# An antibody Fv against ribosomal protein uS8

The starting design was an antibody Fv, made of a heavy chain (HC) and a light chain (LC), modelled against the strands and neighboring helices of small ribosomal subunit protein uS8 from Mycoplasma. Every structure here, and every gain, loss or lack of change, was computed rather than measured.

Target sequence: MVTDLVADALNQIKLGSRVKKKEVSFWSSKLLEEILRVMEEEGYIRGFVTKIENNKRRSTVYLKYKDGISSICGLKKITTPSRFVSAKAKKLPILMCGLGTVVVSTSQGVMCEKTARKKGLGGVILAYIW

Starting design: VH: QVQLQESGPGLVKPSETLSLTCTVSGFSDDYSLIHWVRQAPGKGLEWLGVILDEDNPEYNTPFTSRLTISVDTSKNQFSLKLSSVTAADTAVYYCARDHAHALDHWGQGTLVTVSS VL: EIVLTQSPDFQSVTPKEKVTITCRASQSVDTSLHWYQQKPDQSPKLLIKHATTLMSGIPSRFSGSGSGTDFTLTINSLEAEDAATYYCQQTYNLPWTFGQGTKLEIK

Predicted complex (target, then binder):
């Protein structure tokens, strides 16, 4: 069965945040962990760890709440295995007038759109977070 | 303004338990991912473990039977206990804050000597 | 258990020269590799995170490069204050591991 690990994990984070779970765990990948790192840097999660279980990567994400309200209002995966969405640096979307985050895969790694724009890098749009 | 401070007895007898605390201040959250790292005199750095919440510490393999890492959220304190110590456990012990998998803030370290 | 091997173990370097320290991982760690500086009797200090990202407040003469298994820390024009021991560290998966260290002296 072909599985989109990134889509599945982002959905588990979204659902876990709605029911106020402390943590969510899932099978992981390098790309997912790069997205998680951007999420932590931008303040959407408390952090995450990855360990090897049965020769597979498993990540646990610690969800973040402020005054009982999740730090994540929404998550949307943009690029899928069947459809790429990309943009040049000057064409990167600005989400919610800069209050949200666009996660971009660039030649220098995965980063938020603000960082990519400062570096003059375009890339594949992976996800929106708000 | 992030500050970490290790404390505990500087001398521990062999076969006893080494017990340390790390007091953390200046974080935006009351709880952060705190790692413990040690360094024997003249030697390199050795990762001991991490605590993520009260029930989920992760330990380096050689220490799984002797090491306990815990947190007391009411006191903003992280604790390390290492049982059945020997002279090989003599080291400077550090706590360090993990942000996006980088240890960006370290305490000053506390030397623990295991000696009769 | 990912083993990190640094090279050289020790280097004596004249000020203003370029210094290169390498770190080789026993398996790919992608870009989850970080560099620390430790001066005598001090705590380690994070210089570079995620292979290439220079931390705020670290002089621009420091740079990092590499991915996968081979990583390099470069000091472009060595200053006297750079005499220290340098460690690489991987955070690709638990347990986290450090390299054995590279000691730089100024001569």
């Amino acid at each position: 069965m072909v599985t989109d690990l990134v889509a599945d994990a982002l959905n588990q984070i979204k659902l876990g945040s709605r029911v106020k779970k402390k943590e969510v765990s899932f099978w992981s990948s390098k790309l997912l962990e790069e997205i998680l790192r951007v999420m932590e840097e931008e303040g959407y999660i408390r952090g995450f760890v990855t360990k090897i279980e049965n020769n597979k990567r498993r990540s646990t994400v610690y969800l973040k709440y402020k005054d009982g309200i999740s730090s994540i209002c929404g998550l949307k995966k943009i690029t899928t295995p069947s459809r790429f969405v990309s943009a040049k640096a000057k064409k990167l979307p600005i989400l919610m007038c800069g209050l949200g985050t666009v996660v971009v895969s660039t030649s220098q790694g995965v980063m938020c759109e603000k960082t990519a724009r400062k570096k003059g890098l375009g890339g594949v749009i992976l996800a929106y977070i708000w | 303004q992030v500050q970490l401070q290790e404390s505990g007895p500087g001398l521990v007898k062999p076969s006893e338990t080494l017990s340390l605390t790390c007091t953390v201040s200046g974080f935006s959250d009351d709880y952060s991912l705190i790692h413990w790292v040690r360094q024997a005199p003249g030697k390199g750095l050795e990762w001991l473990g991490v605590i993520l919440d009260e029930d989920n510490p992760e330990y380096n393999t050689p220490f799984t039977s002797r090491l306990t890492i815990s947190v007391d959220t009411s006191k903003n304190q992280f604790s390390l206990k290492l049982s059945s110590v020997t002279a090989a456990d003599t080291a400077v012990y550090y706590c360090a804050r993990d942000h996006a998998h980088a240890l960006d803030h370290w305490g000053q370290g506390t030397l623990v000597t295991v000696s009769s | 258990e990912i083993v990190l091997t640094q090279s050289p173990d020790f280097q004596s370097v004249t000020p203003k020269e370029k210094v290169t320290i390498t770190c080789r991982a026993s398996q790919s760690v992608d870009t989850s590799l970080h560099w620390y500086q430790q001066k005598p009797d001090q705590s380690p200090k994070l210089l570079i995170k995620h292979a290439t990202t220079l931390m705020s407040g670290i002089p621009s003469r420091f740079s990092g490069s590499g991915s996968g298994t081979d990583f390099t820390l470069t000091i472009n024009s060595l200053e006297a204050e750079d005499a220290a021991t340098y460690y690489c560290q991987q955070t690709y998966n638990l347990p986290w591991t450090f390299g054995q260290g590279t000691k730089l002296e100024i001569k």

Numbering is sequential along each chain and follows no antibody scheme. On the target's strands, HC Y31 lay against R46, HC L52 against V49 and Y62, and LC N93 against I52. HC H101, LC L94 and LC Y92 made hydrogen bonds to target F48, T50 and R57, respectively. HC E58 paired with target K51, while HC D53 sat near the like charge of target E23. On the target's helices, HC A100 met E40 and E41, LC H50 met R37, and LC D30 met K30.

Each mutation was made on the best design so far, called the reference, and compared with it.

## Trial 1: HC D98->E

HC D98, in CDR-H3, only grazed target E40. Lengthening it to glutamate lowered the predicted affinity, and the starting design remained the reference.

The longer side chain brought its negative charge close to target E40, and LC D30 also came near target E34. Repulsion probably outweighed the new hydrogen bonds from HC N56 to target E23 and from LC N93 to target R57.

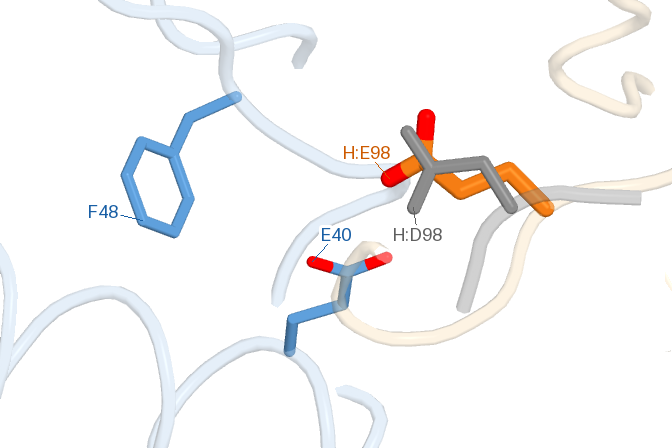
HC D98->E beside target E40 and F48, with the old side chain gray, the new one orange and target residues blue. The close-ups each come from a single predicted structure, whose polar contacts are dashed; a bond that most other predictions lack is treated as absent in the text.

## Trial 2: HC E58->Y

Tyrosine replaced the CDR-H2 glutamate that formed a salt bridge with target K51. The variant came out behind in the prediction and was dropped.

The ring rested against target K51 but offered no opposite charge, and the backbone hydrogen bond between LC L94 and target T50 disappeared. Packing apparently did not repay these polar losses.

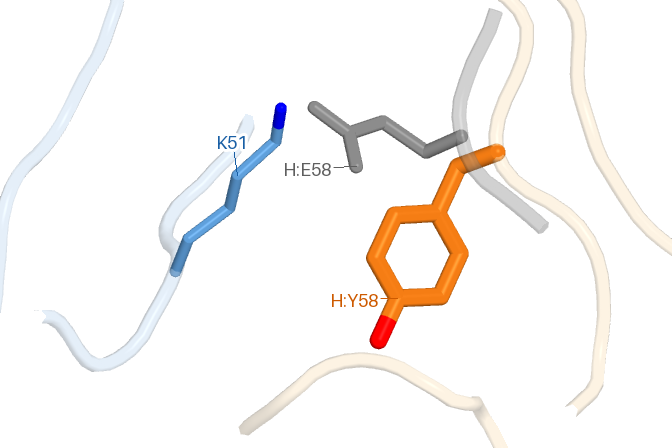
HC E58->Y with target K51.

## Trial 3: HC Y31->L

In CDR-H1, the tyrosine lying against target R46 was changed to leucine. Predicted affinity was about the same, so the reference kept tyrosine.

Leucine hardly reached target R46, but HC D29 gained a salt bridge with target K66 and HC D30 settled against target K64. These neighbors may have compensated, or the ring may have contributed little.

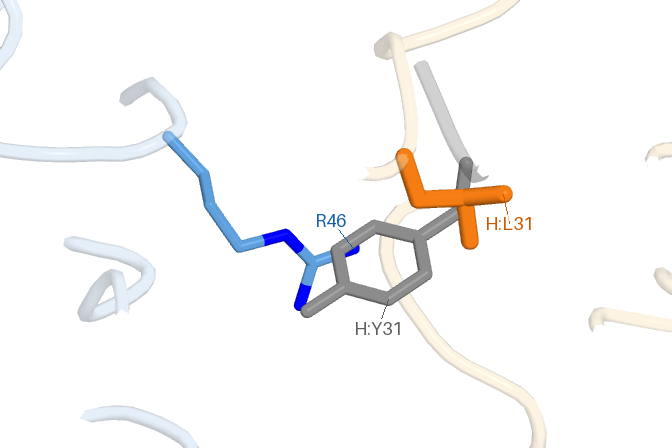
HC Y31->L with target R46.

## Trial 4: HC L52->Q

HC L52, in CDR-H2, covered target V49 and Y62. Its mutation to glutamine was predicted to destabilize the complex severely and was rejected.

The variant could not be placed reliably on the target, so its contacts were unknown. A plausible reason is that valine and a tyrosine ring form a nonpolar patch, where an amide would shed water without finding replacement hydrogen bonds.

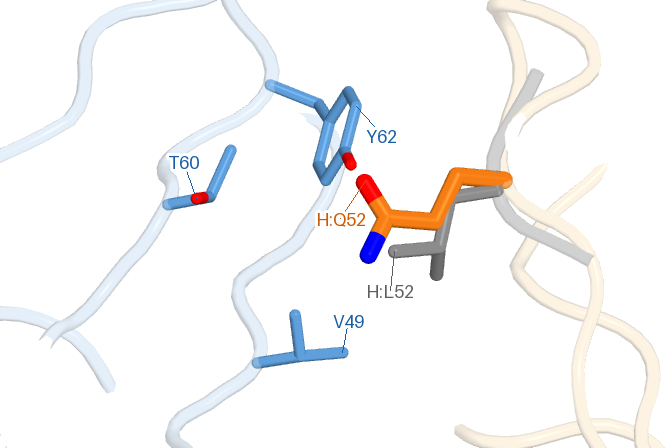
HC L52->Q, laid onto the earlier design's pose, with target V49, T60 and Y62.

## Trial 5: HC L33->F

Phenylalanine replaced a CDR-H1 leucine that only brushed target G47 and F48. The variant came out ahead in the prediction and became the reference.

The ring lay against target R46, G47, F48 and Y62. Elsewhere, HC D55 gained a salt bridge with target K22, and LC Y92 a further hydrogen bond to target R57. Glycine leaves space on a strand's surface, and the larger, flat side chain probably filled the space over target G47 more fully.

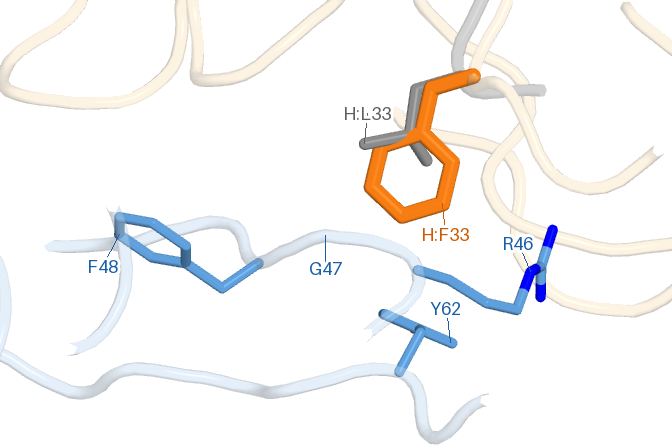
HC L33->F with target R46, G47, F48 and Y62.

## Trial 6: HC H101->A

HC H101, in CDR-H3, leaned on target F48 and hydrogen-bonded to its backbone. With alanine in its place, predicted affinity was far lower, and histidine stayed.

No dependable model of the complex emerged. A methyl group can supply neither the hydrogen bond nor the surface of a ring, and this trial could not tell which loss mattered more.

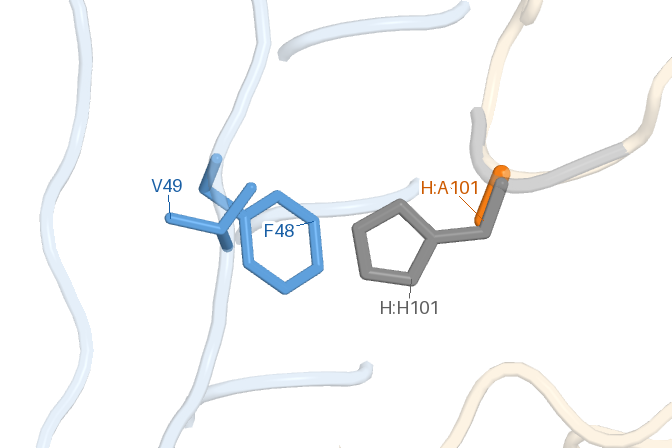
HC H101->A, superimposed on the earlier design's pose, with target F48 and V49.

## Trial 7: LC N93->W

In the reference, LC N93 of CDR-L3 touched target I52 and hydrogen-bonded to target R57. Mutation to tryptophan left the prediction essentially level and was not adopted.

The indole spread over target T50 and I52, without the bond to R57. Added packing seems to have roughly balanced the lost polar contact.

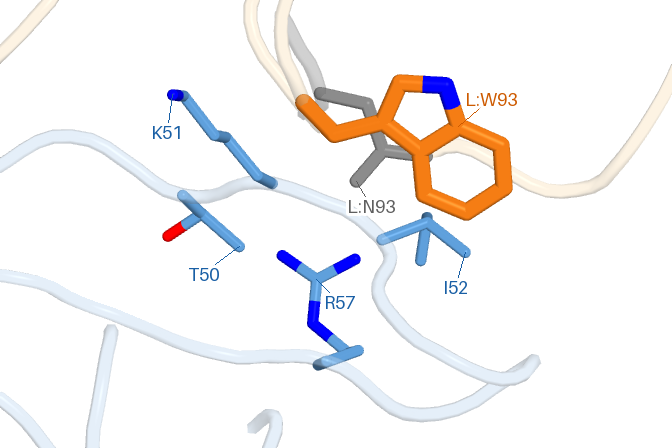
LC N93->W with target T50, K51, I52 and R57.

## Trial 8: HC Y31->F

HC Y31 now lay against target R46, K64 and Y65, with hydrogen bonds from its backbone to R46 and from its side chain to the backbone of Y65. Removing its hydroxyl made no appreciable difference to predicted affinity, and the reference stood.

Phenylalanine kept only the packing against target R46. Polar links from HC L52, HC D55 and LC Y92 to target R46, K22 and R57, respectively, also lapsed. The contacts did not explain why this cost so little, but the result agreed with the earlier tolerance of leucine.

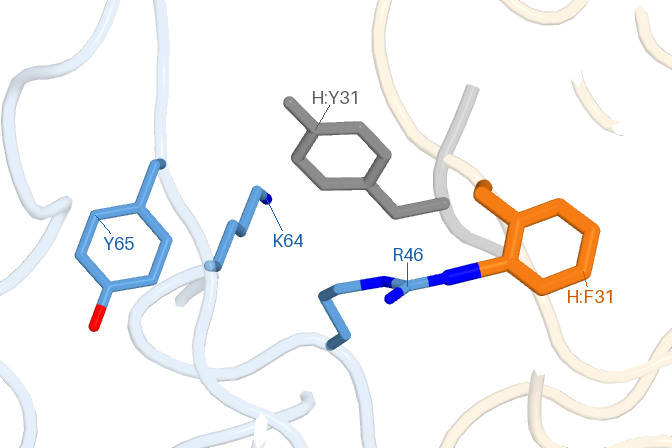
HC Y31->F with target R46, K64 and Y65.

## Trial 9: HC D53->N

HC D53, the CDR-H2 acid close to target E23, was exchanged for its neutral amide counterpart. The mutation was predicted to stabilize the complex and joined HC F33 in the new reference.

Asparagine settled against target Y62, and LC N93 reached target T50. HC F33 lost contact with target F48, and LC Y92 lost its extra bond to target R57. Since the side chain's size hardly changed, relief of repulsion from target E23 was the likeliest cause.

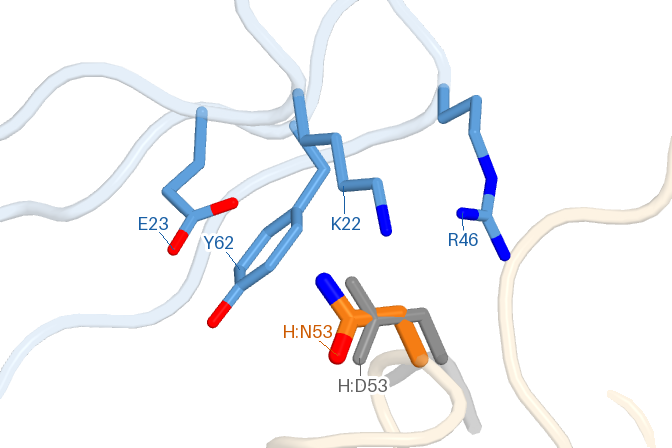
HC D53->N with target K22, E23, R46 and Y62.

## Trial 10: HC N56->Y

HC N56, also in CDR-H2, made only glancing contact with target E23 and Y62. The tyrosine variant came out far behind in the prediction and was discarded.

The new ring met target Y62, and its surroundings rearranged. HC F33 gained contact with target F48 and V49, but HC L52 left V49 and traded its backbone hydrogen bond to target R46 for packing. HC E58 no longer lay along target K51. The added bulk may have disturbed a loop that already fitted well.

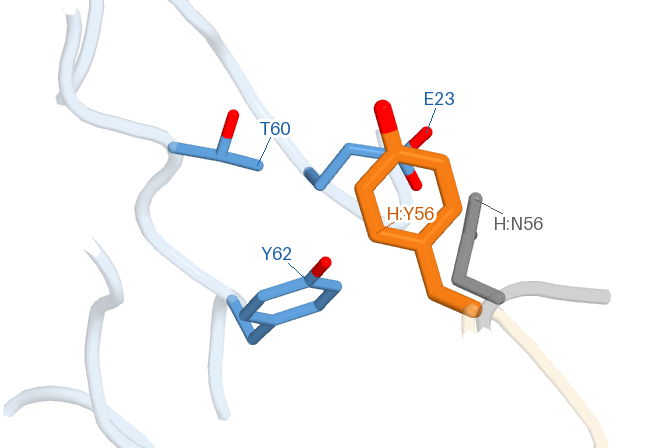
HC N56->Y with target E23, T60 and Y62.

## Trial 11: LC N93->R

Arginine replaced LC N93, which touched target T50 and I52 and hydrogen-bonded to target R57. Predicted affinity fell, so asparagine was retained.

Arginine kept only the contact with target I52, although LC Y92 regained its bond to target R57. Like tryptophan, it gave up asparagine's hydrogen bond, but it offered no extra packing in return. A positive charge near target R57 may have added to the cost.

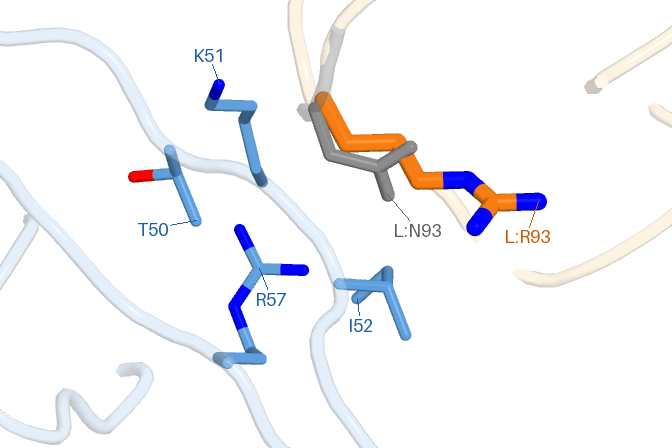
LC N93->R with target T50, K51, I52 and R57.

## Trial 12: HC N53->E

HC N53, resting on target Y62, was mutated to glutamate. This was predicted to destabilize the complex, and the reference was unchanged.

Glutamate still touched target Y62 and formed a salt bridge with target R46, but it returned a negative charge to the vicinity of target E23. LC N93 lost contact with target T50, and LC L94 lost both its packing against target V49 and its backbone bond to T50. With aspartate and glutamate both behind asparagine, acids appeared ill suited to this position.

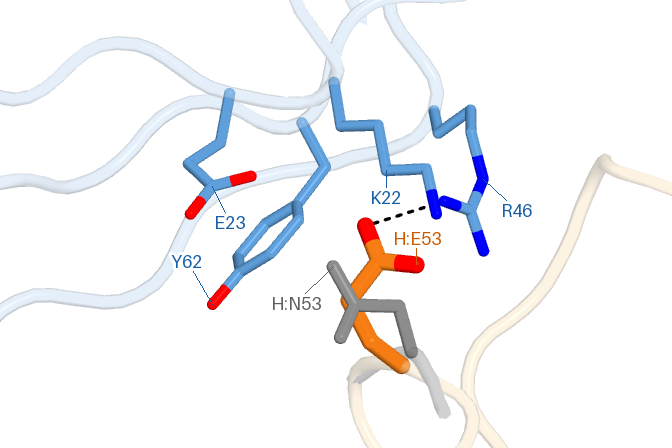
HC N53->E with target K22, E23, R46 and Y62.

## Trial 13: LC L94->G

LC L94, in CDR-L3, lay against target V49 and K51 while its backbone hydrogen-bonded to that of target T50. Mutation to glycine lowered predicted affinity sharply and was not kept.

Glycine held no consistent contact with the target. Packing of HC E58 against target K51 and of LC N93 against target T50 also went, though LC K49 paired with target E41 and LC Y92 added a bond to target R57. Leucine probably both covered the strand and steadied the loop for backbone pairing, which flexible glycine could not do.

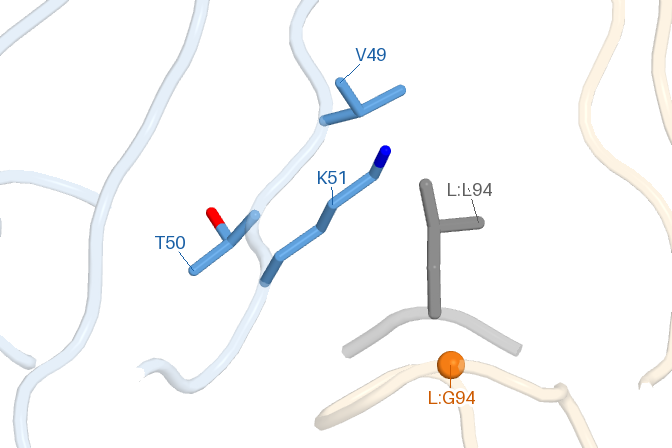
LC L94->G with target V49, T50 and K51.

## Trial 14: HC S32->G

HC S32, in CDR-H1, hydrogen-bonded to target R46 through its backbone. The glycine variant came out about even in the prediction, and serine remained.

The same bond persisted with glycine. Here the main chain apparently held its place without help from a side chain.

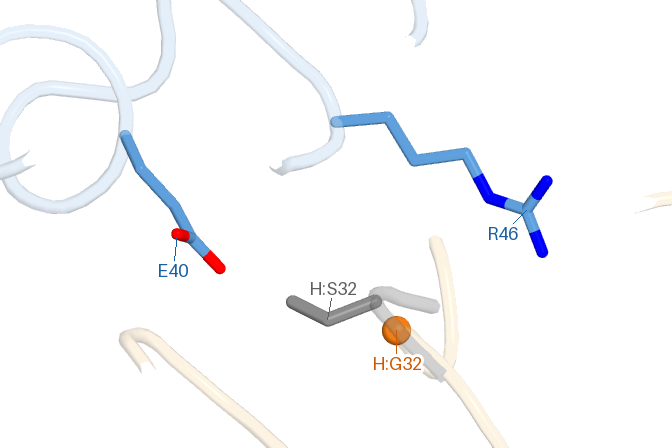
HC S32->G with target E40 and R46.

## Trial 15: HC F33->L

HC F33, lying over target R46, G47 and Y62, was returned to the original leucine. Predicted affinity was lower, so phenylalanine was carried forward.

Leucine touched target G47 and Y62 but not R46. HC L52 also lost its backbone bond to target R46, and LC N93 its contact with target T50. This suggested that the ring's broader surface still mattered with HC N53 present.

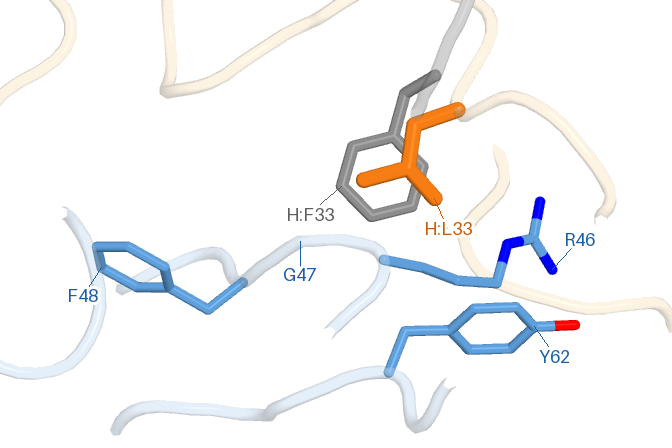
HC F33->L with target R46, G47, F48 and Y62.

## Trial 16: LC D30->S

Serine replaced LC D30 of CDR-L1, which rested against target K30. The mutation had a neutral effect on the prediction and was not adopted.

Serine only skimmed target K30 and E34. The starting design's salt bridge to K30 was already absent from the reference, so there was probably little to lose.

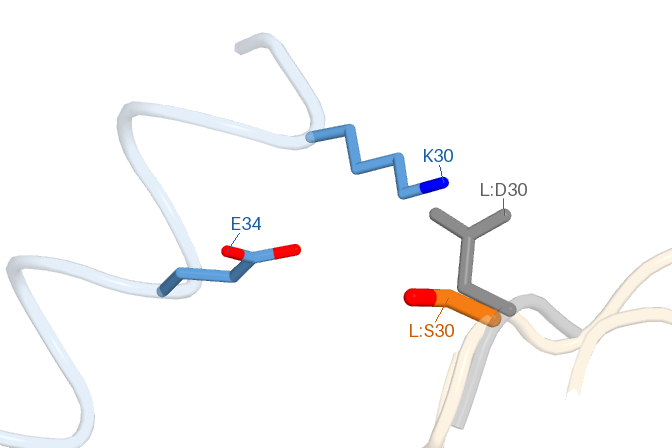
LC D30->S with target K30 and E34.

## The resulting design

The best design overall carried HC L33->F and HC D53->N, and it came out far ahead of the start in the prediction, with a confidently modelled interface.

Final design: VH: QVQLQESGPGLVKPSETLSLTCTVSGFSDDYSFIHWVRQAPGKGLEWLGVILNEDNPEYNTPFTSRLTISVDTSKNQFSLKLSSVTAADTAVYYCARDHAHALDHWGQGTLVTVSS VL: EIVLTQSPDFQSVTPKEKVTITCRASQSVDTSLHWYQQKPDQSPKLLIKHATTLMSGIPSRFSGSGSGTDFTLTINSLEAEDAATYYCQQTYNLPWTFGQGTKLEIK

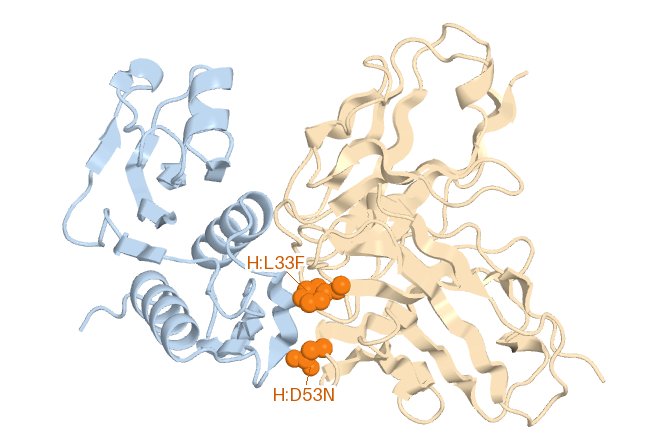
The whole final complex, with the target pale blue, the binder pale orange and the side chains that differ from the start as orange spheres.

## What this target wants from a binder

The predictions favored a binder that closely covered the target strand from R46 to I52, together with nearby Y62. They favored an aromatic ring at HC 33 over target G47, nonpolar leucines at HC 52 and LC 94 against target V49, and a histidine at HC 101 able to bond to the backbone of target F48.

The preferred charge depended on the local partner: an acid at HC 58 for target K51, a neutral amide at HC 53 beside target E23, and the shorter of the acids at HC 98 near target E40. HC 31, HC 32 and LC 30 tolerated the mutations tried, and LC 93 accepted tryptophan, all without predicted gain.

The predictions argued against acids reaching toward target E23 or E40, arginine at LC 93 and tyrosine at HC 58. They weighed most heavily against a polar amide at HC 52, a bulky ring at HC 56, and cutting back the side chain of HC H101 or LC L94.